Substitutions in a minibinder against inactive tyrosine-protein kinase 7

The target was inactive tyrosine-protein kinase 7 from Araneoidea: MKYLVAIFCLILLVKADQDSLFFSPQPEDVTAMEGFPAELKCGASEKENVTIYWTLDGQRVENDTRRYMGGSNLLISRVSLLYDIGEFKCVATNVTSGRSIVSRGAQINILCE

The starting minibinder was: NSSSEHANPEERERDRELQEILKEILRILRAYRAANAGKDPEADRVIDEALEVIVEALRIGGGEDFDKMVERVLELLAELFALLQ

In silico complex, binder last:
């Protein structure tokens, strides 16, 4: 009787340590016009207990009216040569285990008129 | 000073190489500016001007105005290095 409860608790703990977090999709390069919208797509394999944020050249992208999260995706209302050149990555963290994974890099190929 | 509006293949390749260098300088200056904001207002001003010139150079992409802007960026970088000594 007591061994079954202990085994069940161990199974739950082992399952928490065996998360299979990966990106689906990984972000890919996009092409966008300066001053026009762009979207970088990223998704985690698990939606529960996972938080996602974006980085640009290793610096966290903060939500504002120009660059913000839409679900797990990064939405840019107006692409900027000054602020949007560089390597974007998404970071997914399992809040239960504390493990983090980092995506491949993606760039915005910014076109000018 | 060249007045040609049409770049030959060598000039186009040089312009592309300079554009990539300008992008790397922009990323470095943007990172430095953010990490050191307010520590040296004169350095902040010089960096902000350099970033502005770089953005405009990237919009133009080539030609005489582009070349002048690249020279201006180099001048601003020299000024910045002098301030940081």
């Amino acid at each position: 009787m007591k061994y079954l409860v202990a085994i069940f608790c161990l199974i739950l703990l082992v399952k928490a340590d065996q998360d299979s977090l990966f990106f689906s999709p990984q972000p890919e390069d996009v092409t966008a016009m300066e001053g026009f919208p762009a979207e970088l797509k990223c998704g985690a394999s698990e939606k529960e207990n996972v938080t996602i944020y974006w980085t640009l050249d290793g610096q966290r992208v903060e939500n504002d009216t120009r660059r913000y999260m839409g679900g797990s995706n990064l939405l840019i209302s107006r692409v900027s040569l000054l602020y949007d050149i560089g390597e974007f990555k998404c970071v997914a963290t399992n809040v239960t285990s504390g493990r983090s994974i980092v995506s491949r890099g993606a760039q915005i190929n910014i076109l000018c008129e | 000073n060249s007045s040609s509006e049409h770049a030959n293949p060598e000039e186009r390749e040089r312009d592309r190489e300079l554009q990539e260098i300008l992008k790397e300088i922009l990323r470095i200056l943007r990172a430095y500016r953010a990490a050191n904001a307010g520590k040296d207002p004169e350095a902040d001003r010089v960096i902000d001007e350099a970033l502005e010139v770089i953005v405009e150079a990237l919009r133009i992409g080539g030609g005489e105005d582009f070349d002048k802007m690249v020279e201006r960026v180099l001048e601003l970088l020299a000024e910045l290095f002098a301030l940081l000594q």

All structures and binding effects described here were predicted by computation, and none was measured.

Step 1 changed the binder's E to Q at position 20, in helix 1, and K to R at position 68, in helix 3. Neither original residue had a lasting contact with the target. The variant was predicted to bind more tightly and became the best design so far. The new side chains did not engage the target either, so contacts did not explain the gain.

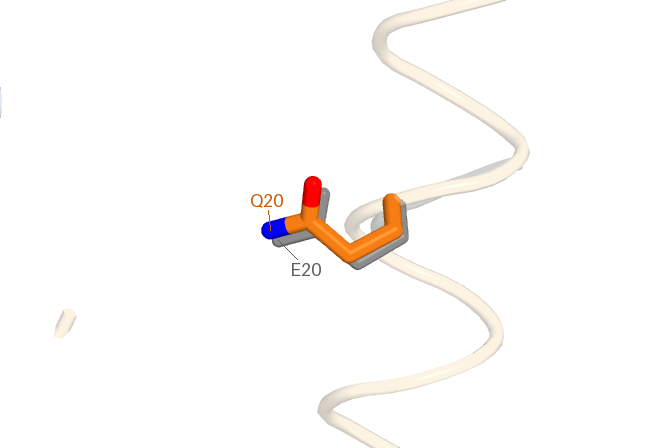
E to Q at position 20, with the old side chain gray and the new one orange; target residues, blue in close-ups, are too distant to appear. The close-ups each come from a single predicted structure, whose polar contacts are dashed; the text goes by what most predictions agree on, which may be fewer bonds.

Step 2 changed K to V at position 23 and L to I at position 26, where helix 1 rested against target I85 and L82, respectively. The calculation strongly disfavored the pair, and it was dropped. No reliable binding arrangement emerged. Both replacements branch close to the backbone, which may have reduced their reach and strained the helix.

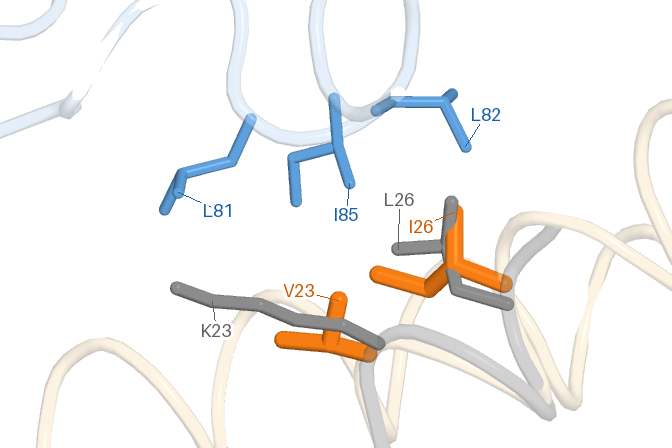
K to V at position 23 and L to I at position 26, with target L81, L82 and I85.

Step 3 combined R to Y at position 30 with L to V at position 51. Binder R30, in helix 1, formed a salt bridge with target D57, hydrogen-bonded to the backbone of target L82 and I85, and touched target Y83. Binder L51, in helix 2, lay against target L82. Predicted binding was much weaker, and the variant was discarded. Its placement was uncertain. Tyrosine cannot reproduce arginine's charge, and valine is shorter than leucine, so either could have contributed.

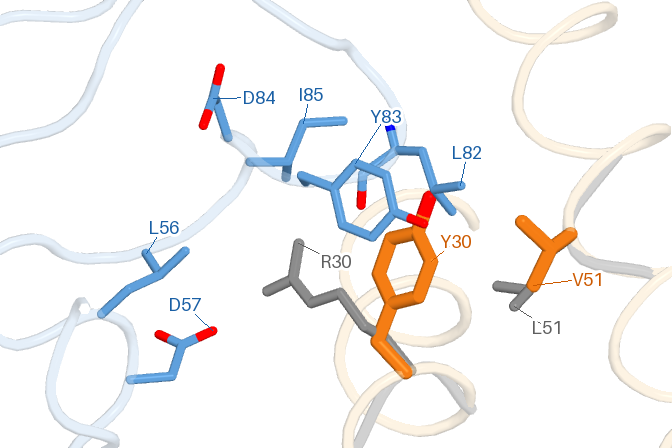
R to Y at position 30 and L to V at position 51, overlaid on the earlier pose near target D57, L82, Y83 and I85.

Step 4 introduced N to Y at position 1, R to W at position 27, V to L at position 55 and R to M at position 59. Binder N1, in a loop, had no stable partner, while R27 in helix 1 paired with target D57 and touched target I85 and G86. In helix 2, V55 met target L81 and L82, and R59 paired with target E34 while lying against target L81 and C112. The set was expected to hurt greatly and was not kept. The model could not place it with confidence, plausibly because both arginines' salt bridges were removed, although no substitution was isolated.

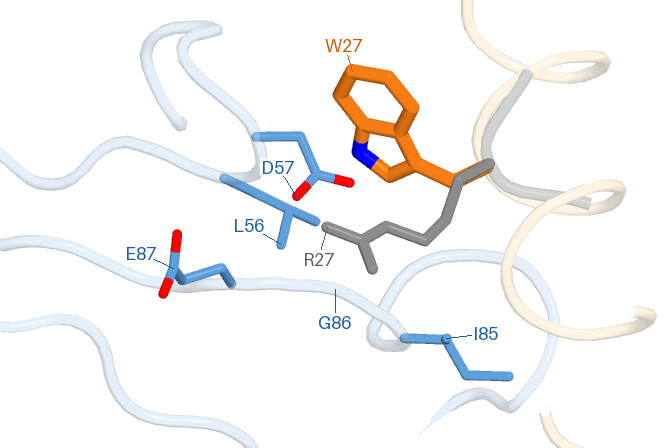
R to W at position 27, overlaid on the earlier pose near target D57, I85 and G86.

Step 5 changed only R to K at position 59, the binder residue contacting target E34, L81 and C112. This variant was predicted to bind more weakly, so arginine stayed. Although the positive charge remained, no dependable pose was found. This suggested that arginine's longer reach or broad hydrogen-bonding group mattered beyond charge alone.

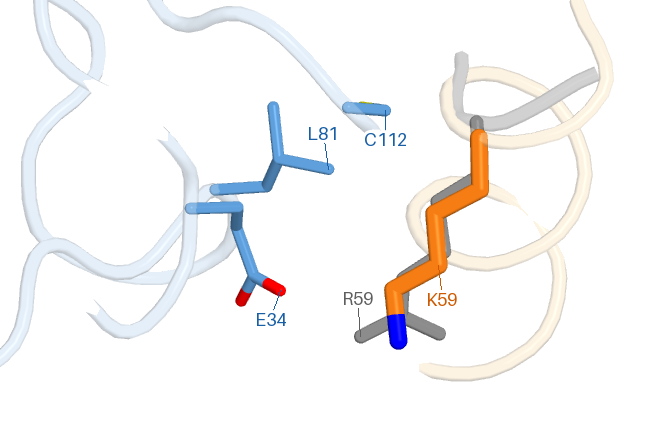
R to K at position 59, with target E34, L81 and C112.

Step 6 combined N to L at position 1, K to E at position 23, R to E at position 30 and V to M at position 55. Binder N1 lay outside the interface, K23 touched target I85, R30 held target D57 and the target backbone, and V55 met target L81 and L82. The combination was heavily disfavored by the calculation and set aside. Its contacts could not be assigned. Acidic side chains near target D57 and D84 may have been repelled, though the other substitutions could also have contributed.

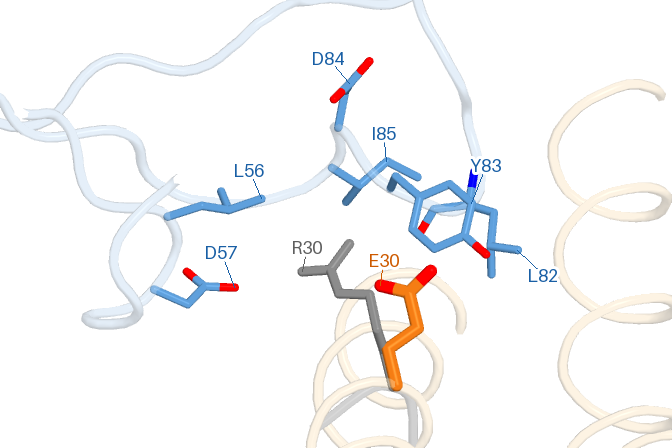
R to E at position 30, overlaid on the earlier pose near target D57, L82, D84 and I85.

Step 7 changed S to R at position 2, in the binder's opening loop, and E to A at position 10, in helix 1. Neither site touched the target consistently. The calculation favored the pair, and both substitutions were carried forward. No contact appeared at either site to account for this. Alanine's preference for helices or the more positive overall charge may have played a part.

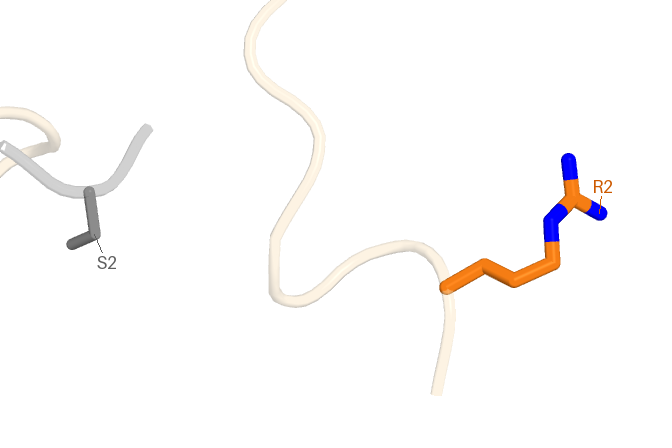
S to R at position 2, with the old binder overlaid on the new pose and no target residue nearby.

Step 8 altered helix 2 with L to I at position 51 and R to W at position 59. The leucine had touched target L82, and the arginine target E34, L81 and C112. Much weaker binding was predicted, and neither substitution was retained. The complex had no trustworthy geometry. Tryptophan cannot form a salt bridge with target E34, a likely cost given step 5, while the effect of isoleucine remained unknown.

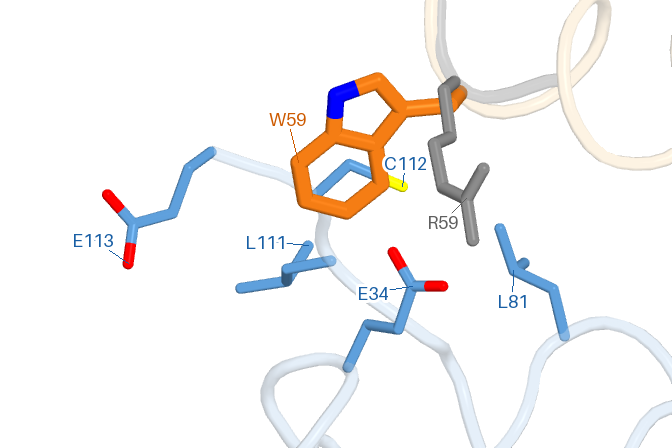
R to W at position 59, overlaid on the earlier pose near target E34, L81 and C112.

Step 9 introduced R to V at position 30, V to I at position 55, L to S at position 58 and R to K at position 59. Binder R30 and R59 had paired with target D57 and E34, V55 had met target L81 and L82, and L58 in helix 2 had only grazed target I85 and C112. These substitutions were expected to hurt severely and were dropped. No convincing pose resulted. The setback was larger than that of lysine 59 alone in step 5, suggesting further costs among the other substitutions.

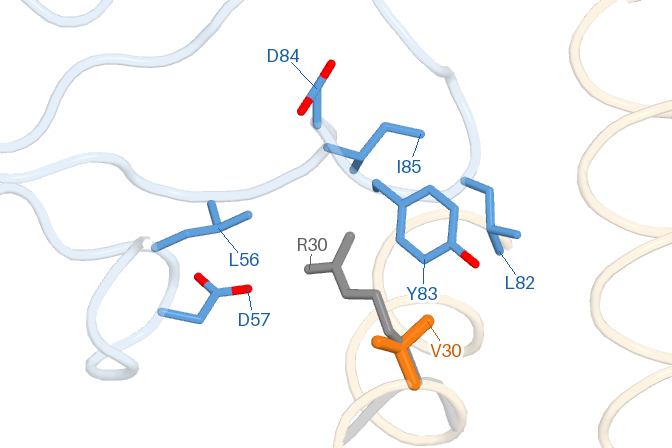
R to V at position 30, overlaid on the earlier pose near target D57, L82 and I85.

Step 10 changed E to Q at position 24, a helix 1 site without a persistent target contact. The variant was predicted to bind more tightly and became the best design so far. Binder Q24 gained no direct partner. Removing a negative charge may have eased longer-range repulsion from this acidic part of the target.

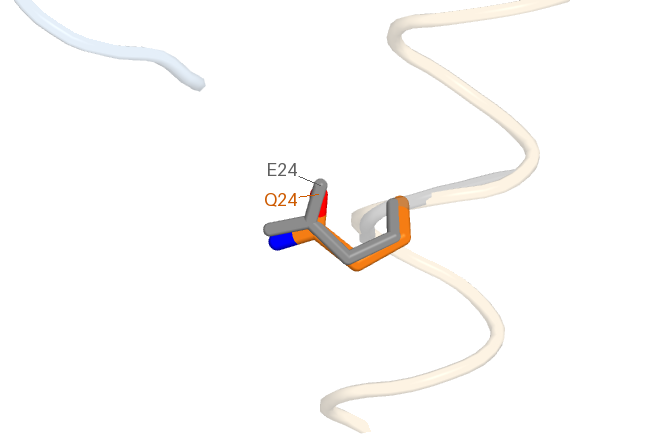
E to Q at position 24, with no target residue close enough to draw.

Step 11 paired K to W at position 23 with R to H at position 30. The lysine had rested on target I85, and the arginine had held target D57 and the backbone of target L82 and I85. The calculation disfavored the variant by a wide margin, and it was discarded. Its binding mode was unresolved. Histidine, short and mostly neutral, probably could not replace arginine's interactions, and tryptophan may have crowded the interface.

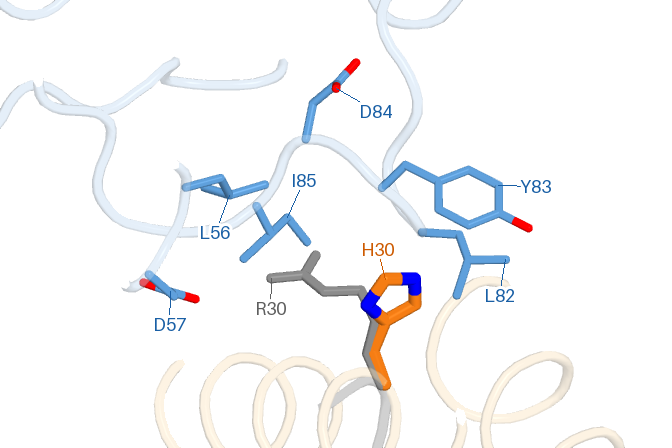
R to H at position 30, overlaid on the earlier pose near target D57, L82 and I85.

Step 12 changed L to Y at position 51, where the binder met target L82. Predicted binding was weaker, so leucine was retained. Tyrosine still lay against target L82, and the contacts alone did not explain the loss. A flat ring with a polar hydroxyl may have fitted this nonpolar spot less well.

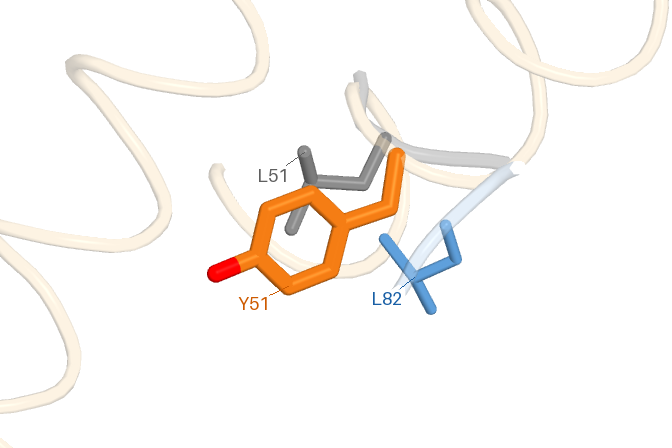
L to Y at position 51, with target L82.

Step 13 introduced N to E at position 1 and N to P at position 8 in the opening loop, I to G at position 28 in helix 1, and M to K at position 69 in helix 3. None of these binder residues had steadily engaged the target. Together the substitutions were expected to help, and all were carried forward. Their side chains remained outside the interface, leaving the gain unexplained by contacts and unassigned to any one position.

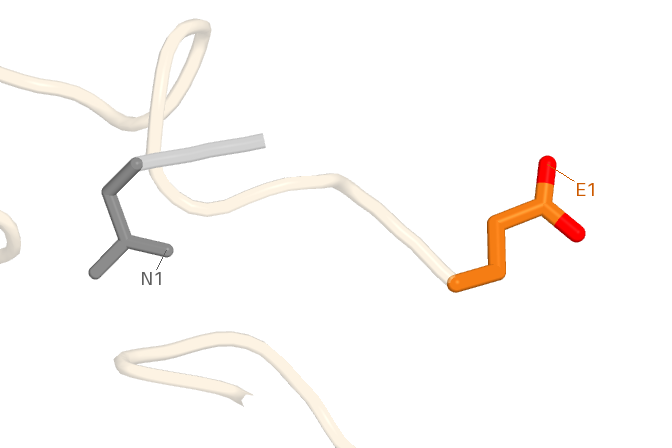
N to E at position 1, with the old binder overlaid on the new pose and no target residue nearby.

Step 14 combined L to R at position 26, R to E at position 27, R to K at position 30 and R to L at position 59. Binder L26 had touched target L82, R27 and R30 had shared target D57, and R59 had paired with target E34. The variant was predicted to bind far more weakly and was not kept. It could not be positioned reliably. Likely costs included a charge beside nonpolar target L82, an acid facing target D57 and the loss of a partner for target E34.

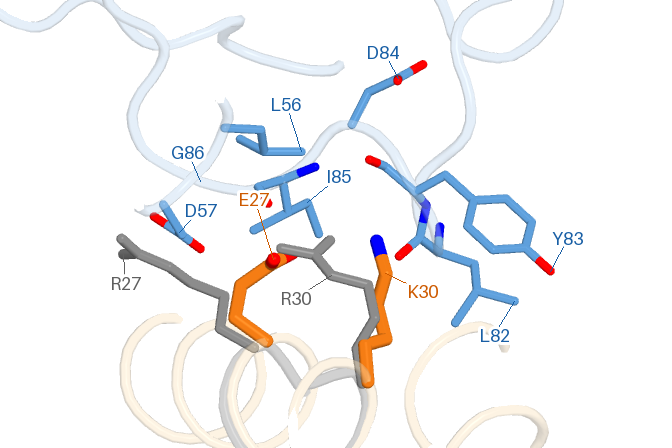
R to E at position 27 and R to K at position 30, overlaid on the earlier pose near target D57, L82, I85 and G86.

Step 15 changed A to G at position 82 of the binder, a helix 3 site with no regular target contact. Predicted binding was essentially unchanged, and the best design so far kept alanine. Glycine also had no partner, consistent with a position that contributed little to the interface.

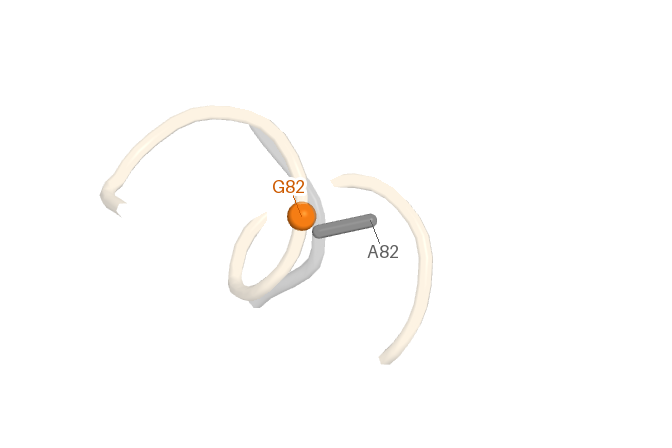
A to G at binder position 82, with no target residue in range.

Step 16 changed L to F at position 80, also in helix 3 and outside the interface. The calculation neither favored nor disfavored it appreciably, and it was not adopted. Phenylalanine made no lasting target contact, which probably explained why its bulk mattered little.

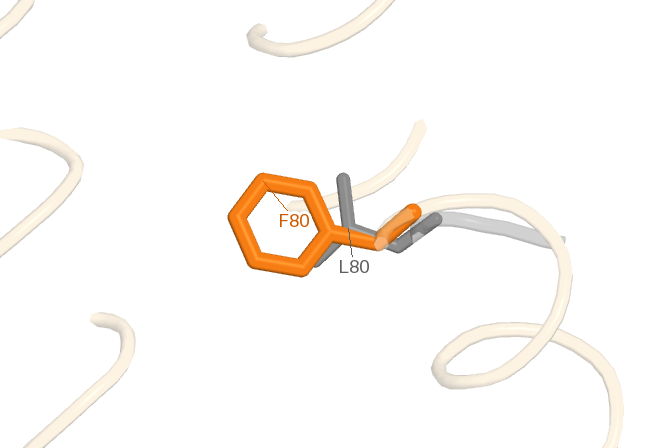
L to F at position 80, with no target residue near enough to show.

Step 17 introduced L to M at position 26, R to E at position 27, L to I at position 51 and V to T at position 55. Binder L26, L51 and V55 had clustered around target L82, with V55 also reaching target L81, while R27 contacted target D57, I85 and G86. The set was expected to hurt substantially and was dropped. No credible pose was obtained. Reshaping the nonpolar cluster and reversing a charge beside target D57 were both plausible causes.

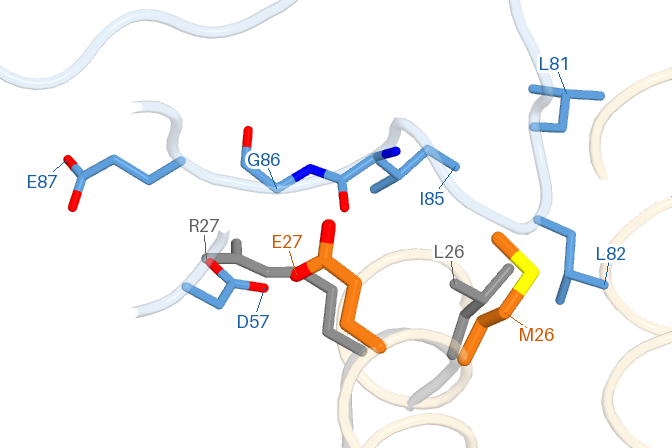
L to M at position 26 and R to E at position 27, overlaid on the earlier pose near target D57, L82, I85 and G86.

Step 18 combined S to A at position 3 in the opening loop, D to N at position 15 and L to I at position 26 in helix 1, and P to A at position 41 in helix 2. Of these binder residues, only L26 had a steady partner, target L82. The variant was predicted to bind much more weakly and was discarded. Binder I26 still touched target L82, the other new residues stayed uninvolved, and binder L58 gained a contact with target L81, so the contacts did not explain the loss. Isoleucine 26 had also appeared in step 2, suggesting a poor fit, but it was never tested alone.

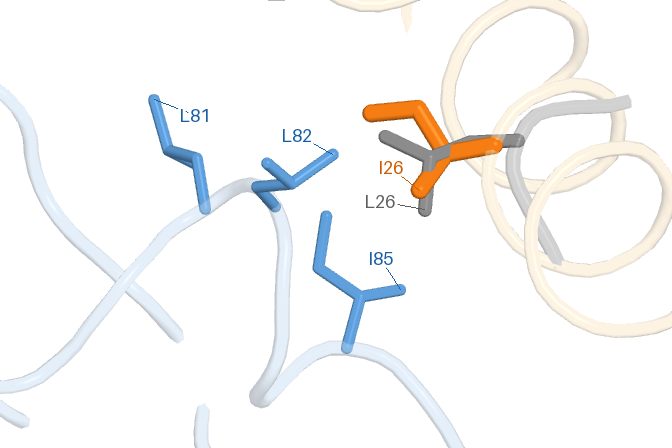
L to I at position 26, with target L81, L82 and I85.

The best design overall came from step 13, included the substitutions of steps 1, 7 and 10, and was predicted to bind far more tightly than the starting design: ERSSEHAPPAERERDRELQQILKQILRGLRAYRAANAGKDPEADRVIDEALEVIVEALRIGGGEDFDRKVERVLELLAELFALLQ

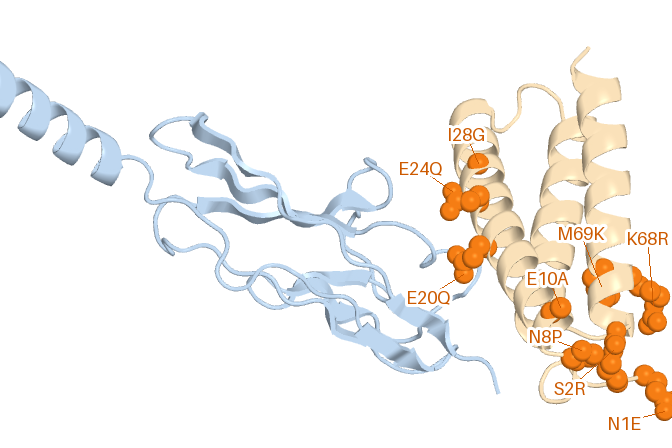
The final complex, with the target pale blue, the binder pale orange and side chains that differ from the start as orange spheres.

The predictions favored a nonpolar patch bordered by arginines, an interface modelled with confidence in the final design. Binder L26, L51 and V55 supplied aliphatic side chains around target L82, with V55 also meeting target L81, and binder K23 lay against target I85. Binder R27 and R30 formed salt bridges with target D57. R27 also touched target I85 and G86, while R30 touched target Y83 and hydrogen-bonded to the backbone of target L82 and I85. Binder R59 paired with target E34.

For this target, the calculation favored keeping those side chains. The clearest things to avoid were lysine at binder position 59 and tyrosine at position 51, each disfavored alone. Acidic, aromatic or beta-branched replacements at the interface were also disfavored in combinations, where their separate effects remained unknown. Every predicted gain came from positions without steady target contacts, and several involved removing a glutamate from helix 1, although only E to Q at position 24 was tested by itself.